Interviewer: A glutamate sits on a helix of our target, a bacterial YcfA family protein, in a site that also takes in strands and loops. How does the starting nanobody meet it?

The target is: MLLSCLFRKNSFKGINIWETLQNLSIDPMKVKEIISIIEDDGWYLVRIRGSHRQYKHLTKVGLVTIPGKLSDDLAPGTLNNILKQSGLK

The starting nanobody is: QVQLVESGGGLVQPGGSLRLSCVASGFTSSGYVYNWFRQAPGKEREFVAGVSEITGRTYYADSVKGRFTVSRDDAKNTVYLQMNSLKPEDTGVYYCKRFEEEEDYELWGQGTQVTVSS

Folding the sequences together gives this model.
Amino acid sequence: MLLSCLFRKNSFKGINIWETLQNLSIDPMKVKEIISIIEDDGWYLVRIRGSHRQYKHLTKVGLVTIPGKLSDDLAPGTLNNILKQSGLK
Amino acid sequence: QVQLVESGGGLVQPGGSLRLSCVASGFTSSGYVYNWFRQAPGKEREFVAGVSEITGRTYYADSVKGRFTVSRDDAKNTVYLQMNSLKPEDTGVYYCKRFEEEEDYELWGQGTQVTVSS
């Protein structure tokens, strides 16, 4: 069984993202906060349709879609999807 | 009626400078995000630079970083693009795009022509 090998030496994962994931159980992240994170990574707003904001990056492929109003709490599953789409996870 | 008017383009030699303006009128609030785009003949419209009230930051395409600066004057409902060290590849029609906090009017002006040629 190889599961014990999977818990080795990944001490250098993105520190801010790791702290964000750990803080979800204490204080949920706002939509506005994840927007700030991806904008700092170089994503720019290209469209708003309904309550969905779409972002592109100059060098990363694809779109990031962030649902909700700026003051809404962001569900952990939605946050995880945004981090995967933006390549921050 | 809402309107975006870009101005300040012109013909300039390589290494020169221009300052573009984007004046917003008919809106009831300040813009939340402003992005500059440009379109060269035969190419798709591309992102150049922007400013976001969410972060208070400006950000730039790699091709213009260090040469272009975005700023805004909310009292005049205006955003500026200062373009320095201009190159022939900066030639194109420049457009601004404005987003409200929760709305996208999908509004484009006629743009302003920038031509960099010796």
């Amino acid at each position: 069984m190889l599961l014990s090998c999977l818990f080795r030496k990944n001490s250098f994962k993105g520190i801010n993202i790791w702290e964000t994931l750990q803080n979800l159980s204490i204080d949920p992240m706002k939509v506005k906060e994840i927007i700030s994170i991806i904008e700092d990574d170089g994503w720019y707003l290209v469209r708003i349709r309904g309550s969905h904001r779409q972002y592109k990056h100059l060098t990363k492929v694809g779109l990031v879609t962030i649902p909700g109003k700026l003051s809404d709490d962001l569900a952990p599953g939605t946050l995880n999807n945004i981090l995967k789409q933006s390549g921050l996870k | 009626q809402v309107q975006l008017v870009e101005s300040g383009g012109g013909l300039v030699q390589p290494g020169g400078s221009l300052r573009l303006s984007c004046v917003a009128s008919g809106f009831t609030s300040s813009g939340y995000v402003y992005n500059w785009f440009r379109q060269a003949p035969g190419k798709e419209r591309e992102f150049v630079a922007g400013v976001s009230e969410i972060t208070g930051r400006t950000y730039y395409a790699d091709s213009v970083k260090g040469r272009f600066t975005v700023s805004r004057d909310d009292a005049k409902n205006t955003v500026y693009l200062q373009m320095n060290s201009l190159k022939p590849e900066d030639t194109g029609v420049y457009y601004c795009k404005r987003f409200e906090e929760e709305e996208d009017y999908e509004l484009w002006g006629q743009g302003t022509q920038v031509t960099v040629s010796s």

Designer: That is target Glu39, which hydrogen bonds to Ser52 and Thr55 in the binder's CDR2 loop. In CDR3, Phe99 lies along the target strand from Leu45 to Ile48. Numbering is sequential along each chain, with no antibody scheme. All structures and outcomes here are computed, not measured.

Interviewer: What comes of mutating the binder's Glu100 to Asp and Asp104 to Glu, both in CDR3?

Designer: It ranks worse, so the start remains the working design. Position 100 only grazes target Ile48 either way, but the longer Glu104 loses aspartate's hydrogen bond to that residue's backbone. Bonds to target Arg53 also go. Keeping the charge apparently isn't enough.

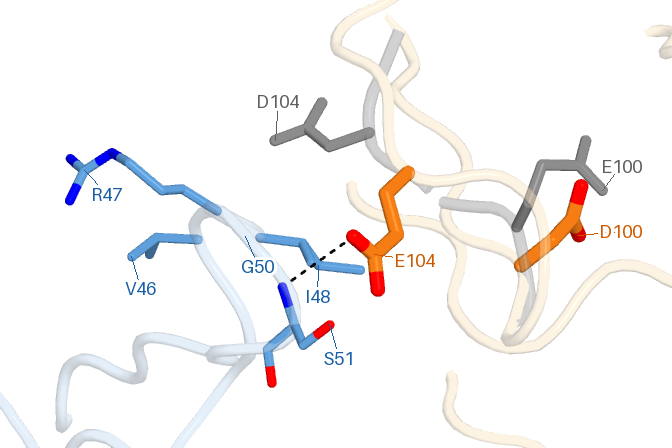
Asp104 to Glu and Glu100 to Asp near target Ile48, with old side chains gray, new ones orange and target residues blue. In every panel, a dashed line is a polar contact in that particular model; the text counts only contacts that most of the models share.

Interviewer: And Ser52 to Asp with Glu106 to Asn?

Designer: Far worse. No reliable complex emerges, so the new contacts are unknown. Glu106 in CDR3 hardly meets the target, whereas Ser52 bonds to target Glu39, which an aspartate might repel.

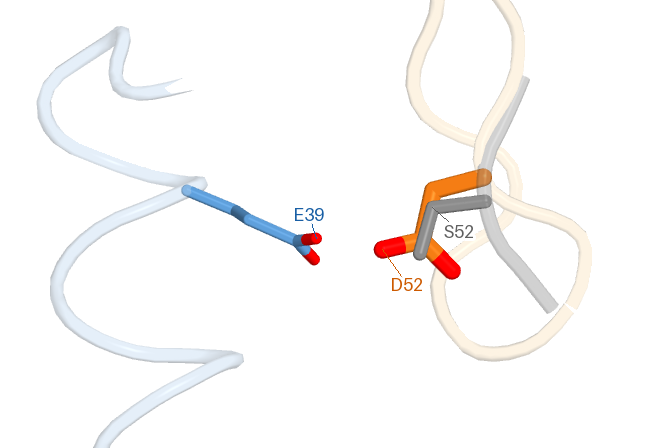
Ser52 to Asp beside target Glu39.

Interviewer: What about Phe99 to Ile and Glu103 to Ile?

Designer: That step ranks worse. Ile99 touches the same strand residues as phenylalanine, and position 103 goes from marginal contact to nothing steady. Binder Tyr32 and Glu101 both leave target Leu70, which may be the cost.

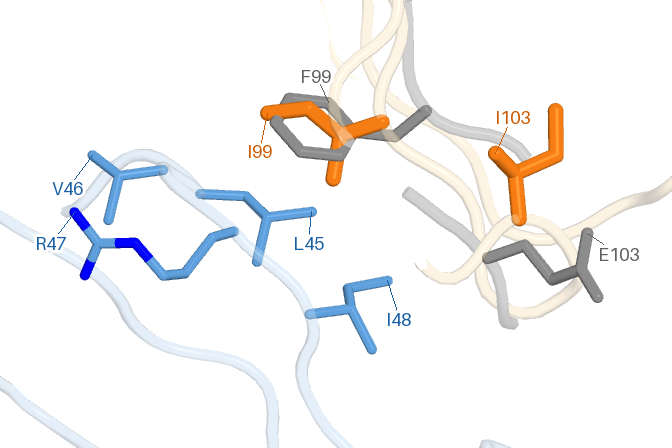
Phe99 to Ile and Glu103 to Ile by target Leu45 through Ile48.

Interviewer: Val33 to Lys in CDR1, with Arg57 to Lys and Tyr59 to Trp in CDR2?

Designer: Together they rank worse. Lys33 adds a salt bridge to target Glu39, Lys57 keeps the one to target Asp40, and Trp59 shifts from target Tyr44 to Glu39. Binder Ser52 loses its hydrogen bond, perhaps through crowding around the glutamate.

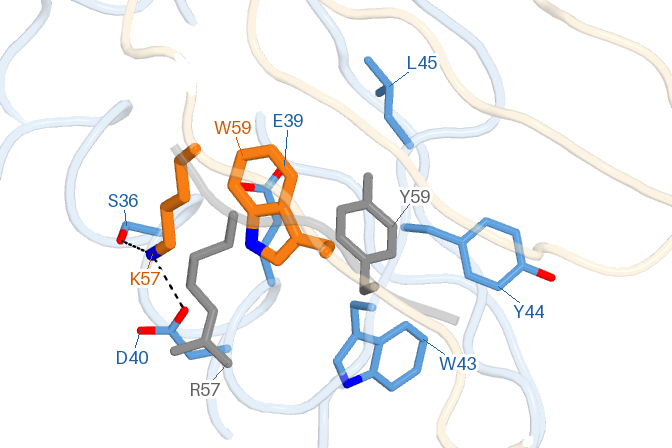
Tyr59 to Trp and Arg57 to Lys near target Glu39, Asp40 and Tyr44.

Interviewer: How do Tyr32 to Ala and Phe99 to Leu fare?

Designer: They rank far worse, with no trustworthy placement of the binder. The original rings rest on target Leu70 and the strand, respectively. Shrinking both may remove too much support, but that is conjecture.

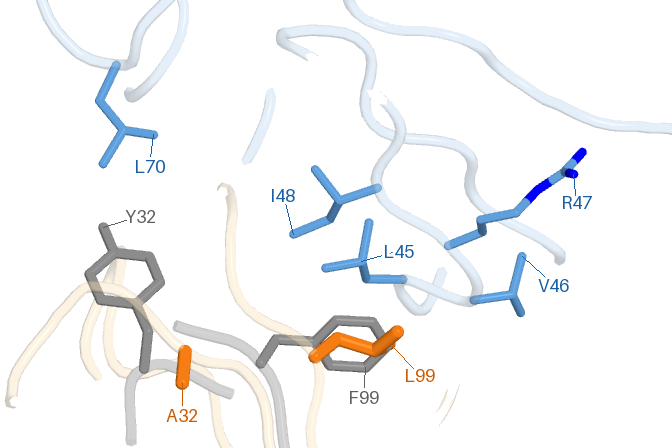
Phe99 to Leu and Tyr32 to Ala with target Leu45, Ile48 and Leu70.

Interviewer: What happens with Tyr59 to Asn and Glu101 to Leu?

Designer: This ranks better and becomes the working design. Leu101 keeps the backbone hydrogen bond to target Arg53 and the contact with target Leu70, and now also leans against that arginine. Asn59 only skims target Tyr44, where tyrosine sits snugly. Leucine plausibly suits its partly nonpolar surroundings better than glutamate, though the step doesn't separate the mutations.

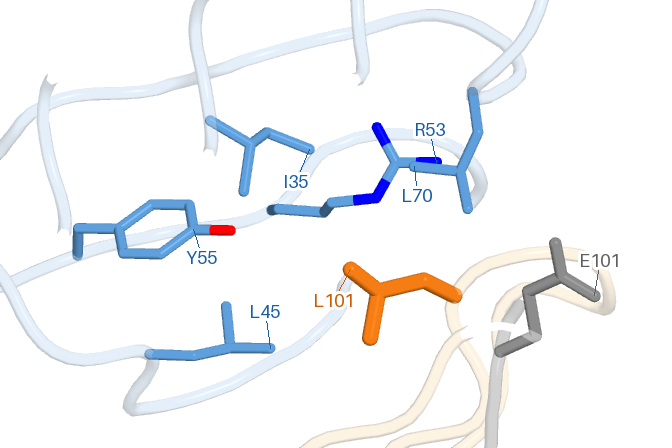
Glu101 to Leu among target Leu45, Arg53 and Leu70.

Interviewer: And Asn59 back to Tyr, with Asp104 to Phe?

Designer: The pair ranks better, and both carry forward. Phe104 trades aspartate's salt bridge with target Arg53 for broad contact across target Ile48, Gly50, Ser51, Arg53, Gly68 and Lys69. Glycines leave backbone exposed, where a flat ring can settle. Tyr59 may contribute too, regaining target Tyr44 and hydrogen bonding to the backbone of target Glu39.

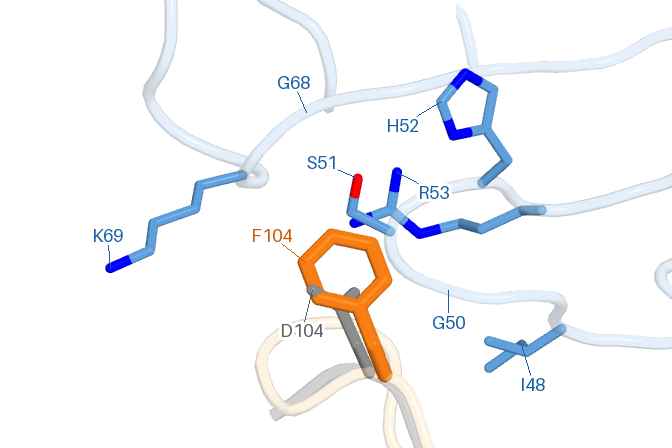
Asp104 to Phe against target Ile48, Ser51, Arg53 and Gly68.

Interviewer: Ser52 to Trp, Thr55 to Arg and Phe99 to Leu?

Designer: Far worse than the working design. The small hydroxyl side chains give way to bulky ones, and their hydrogen bonds to target Glu39 vanish. Arg55 pairs with target Asp40, apparently without compensating, while Leu99 lets go of target Val46.

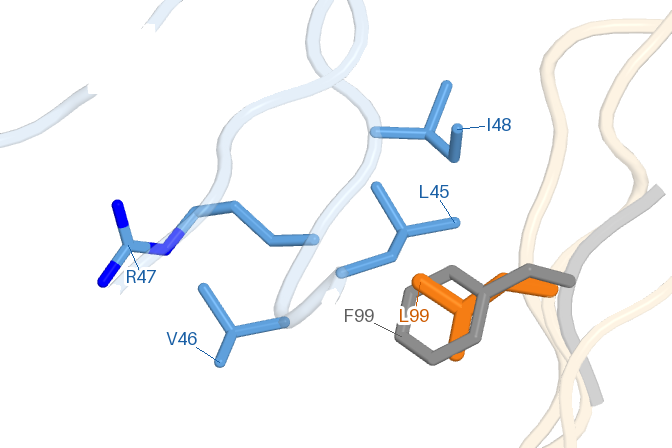
Phe99 to Leu along target Leu45 through Ile48.

Interviewer: What about Thr55 to His and Phe104 to His?

Designer: The result ranks worse. His55 preserves threonine's contacts, but His104 holds only target Gly50 and Ser51, so a smaller, more polar ring seems to cover this patch poorly. Binder Tyr59 also loses its hydrogen bond.

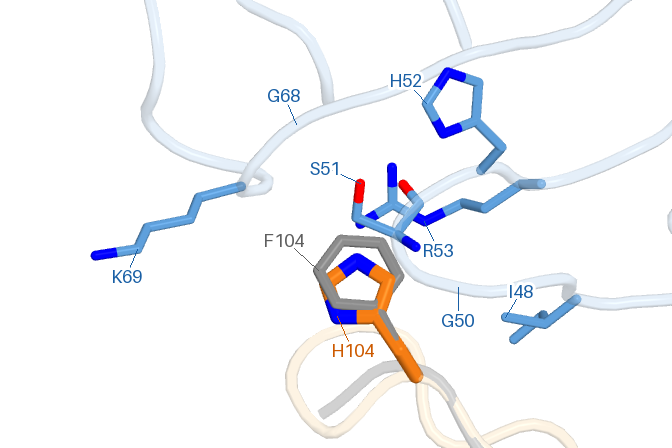
Phe104 to His near target Gly50, Ser51 and Arg53.

Interviewer: Suppose we take Tyr32 to Ala, Ile54 to Leu and Phe99 to Leu.

Designer: That ranks better, giving a new working design. In CDR2, Leu54 keeps target Lys32 and adds the hydrophobic target Ile35. Leu99 holds the strand except for target Val46. The mutations at 32 and 99 rank far worse in the starting nanobody, but here Tyr32 has no steady contact to lose. Either the changed background or Leu54 could explain the reversal.

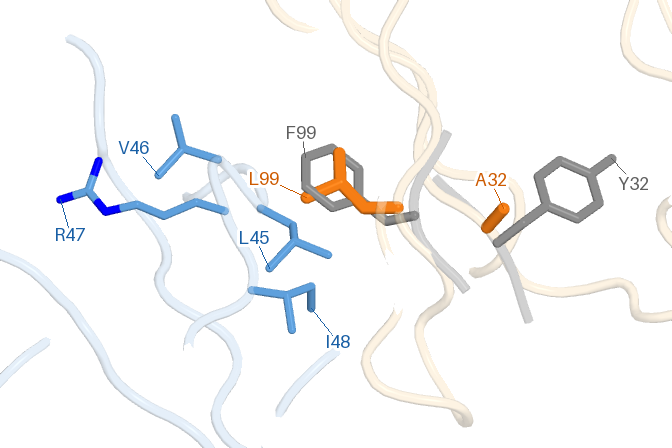
Phe99 to Leu and Tyr32 to Ala with target Leu45 through Ile48.

Interviewer: Leu99 to Tyr, Glu102 to Met and Phe104 to Met?

Designer: Those rank worse. Tyr99 gains a hydrogen bond to the backbone of target Val46, but binder Lys97 loses its own. Met102 gives up target Lys69 and the bond to target Leu70's backbone, and Met104 misses target Gly68. The losses seem to outweigh the gain.

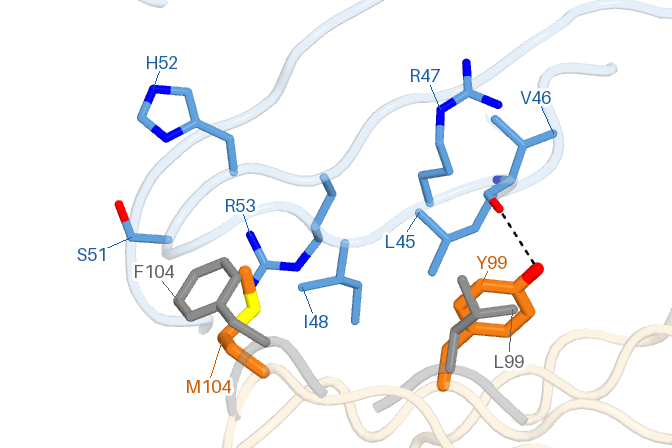
Phe104 to Met and Leu99 to Tyr near target Val46, Ile48 and Arg53.

Interviewer: How about Val33 to Thr and Phe104 to Leu?

Designer: It ranks about level, so the working design stays. Thr33 touches target Leu45 as valine does. Leu104 covers less than the ring, just target Ser51 and Arg53. New contacts may offset that: binder Arg57 forms a salt bridge with target Asp40, and binder Leu101 reaches target Leu45.

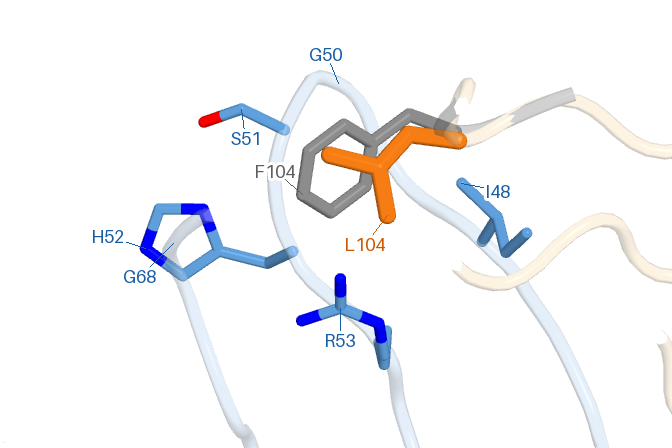
Phe104 to Leu beside target Ser51 and Arg53.

Interviewer: And returning Leu54 to Ile and Phe104 to Asp?

Designer: Going back ranks worse. Ile54 merely brushes the target helix, and Asp104 recovers the salt bridge to target Arg53 while abandoning target Ile48, His52 and Gly68. The charge pair seems worth less than the packing lost at the two positions.

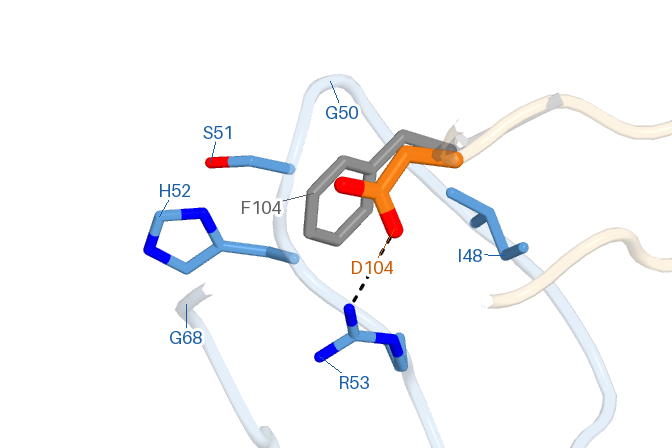
Phe104 to Asp near target Ile48, Ser51 and Arg53.

Interviewer: Leu54 to Arg, Tyr59 to Ser and Lys97 to Tyr?

Designer: This step ranks far worse. Arg54 leaves target Lys32 and Ile35 for a salt bridge with target Glu39, whose bond to binder Ser52 disappears. Ser59 and, in CDR3, Tyr97 still touch the target, but neither keeps its predecessor's hydrogen bonding to the target backbone.

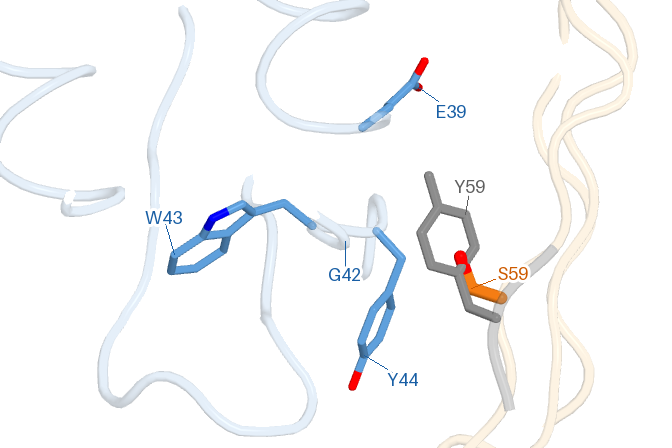
Tyr59 to Ser by target Glu39, Trp43 and Tyr44.

Interviewer: What do Arg57 to Asn and Leu101 to Phe do?

Designer: The ranking hardly moves, and neither is kept. Asn57 replaces arginine's packing with hydrogen bonds to target Asp40 and the Glu39 backbone. Phe101 retains leucine's contacts and adds target Ile35 and Leu45. The contacts don't explain why no gain follows.

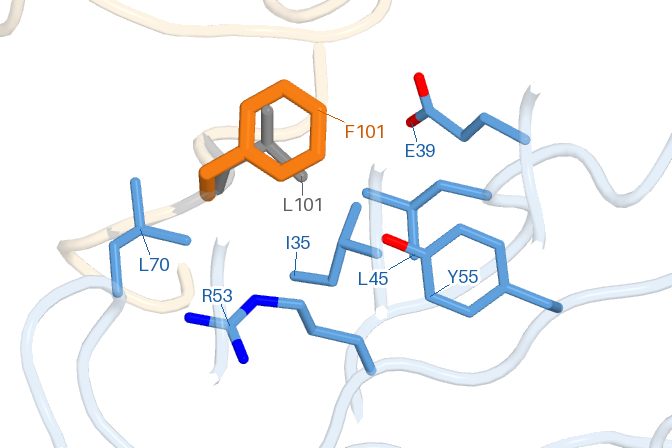
Leu101 to Phe among target Ile35, Leu45 and Leu70.

Interviewer: Leu54 to Trp with Tyr105 to Leu?

Designer: It ranks worse. Trp54 reaches target Leu70 and hydrogen bonds to target Ser36, but loses target Ile35, so the large ring may fit the helix less well. Position 105 in CDR3 stays at the fringe of target Ile48, and binder Glu106 loses its packing there.

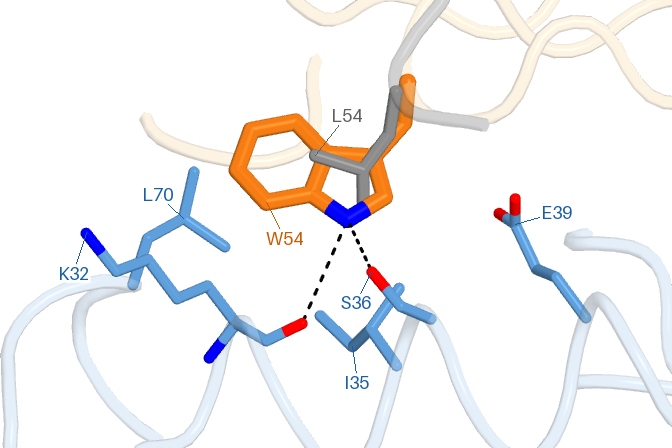
Leu54 to Trp near target Lys32, Ile35 and Ser36.

Interviewer: And Thr55 to His with Leu101 to Asp?

Designer: These rank far worse. Asp101 gains a salt bridge to target Arg53, but puts a charge against the nonpolar target Leu70. His55 hardly reaches the helix this time, and both it and binder Ser52 lack their hydrogen bonds to target Glu39. Either mutation could be responsible.

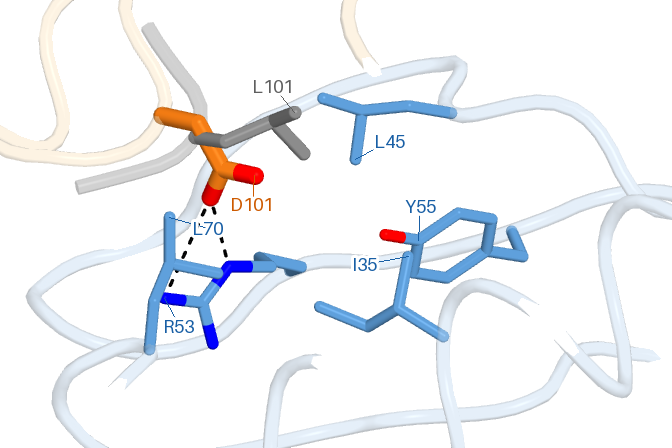
Leu101 to Asp with target Leu45, Arg53 and Leu70.

Interviewer: What about Ser52 to Arg, Tyr59 to Lys and Phe104 to Asn?

Designer: The combination ranks far worse. Arg52 swaps serine's hydrogen bond for a salt bridge to target Glu39, while binder Leu54 and Thr55 lose some helix contact, perhaps displaced by its bulk. Lys59 drops tyrosine's bonds to the target backbone, and Asn104 keeps only target Ser51 and Arg53.

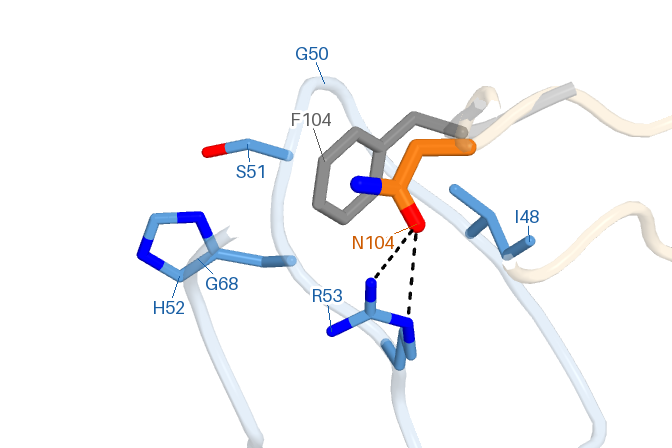
Phe104 to Asn beside target Ser51 and Arg53.

Interviewer: Which design comes out best overall?

Designer: The one carrying Tyr32 to Ala, Ile54 to Leu, Phe99 to Leu, Glu101 to Leu and Asp104 to Phe. It ranks far better than the start, and its interface is predicted with confidence.

Its sequence is: QVQLVESGGGLVQPGGSLRLSCVASGFTSSGAVYNWFRQAPGKEREFVAGVSELTGRTYYADSVKGRFTVSRDDAKNTVYLQMNSLKPEDTGVYYCKRLELEEFYELWGQGTQVTVSS

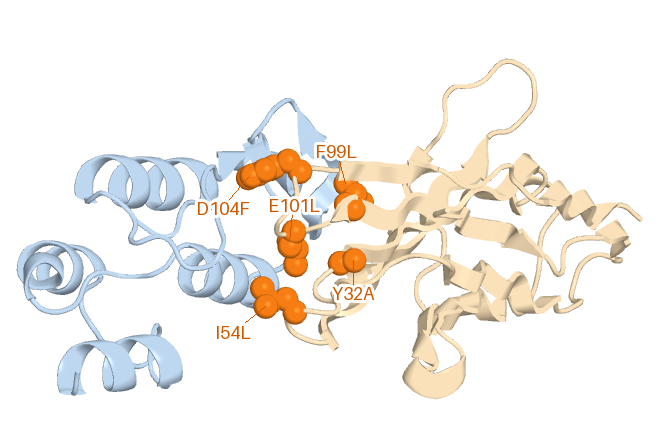
The whole final complex, with the target pale blue, the binder pale orange and side chains that differ from the start as orange spheres.

Interviewer: So what does this target want from a binder?

Designer: At the helix, the predictions favor small hydroxyl side chains at binder 52 and 55 to hydrogen bond with target Glu39, leucine at 54 against target Lys32 and Ile35, and tyrosine at 59 to rest on target Tyr44 and bond to the nearby backbone.

In CDR3, they favor hydrophobic side chains: leucine at 99 along the strand, and leucine or phenylalanine at both 101 and 104, around target Arg53. Binder Lys97 and Glu102 look worth keeping for their hydrogen bonds to the target backbone.

They disfavor bulky or charged residues crowding target Glu39, and polar replacements at binder 101 or 104, although these lessons come from combined mutations. The target's charges invite salt bridges, but designs that gain one while giving up packing or hydrogen bonds tend to have weaker predicted binding.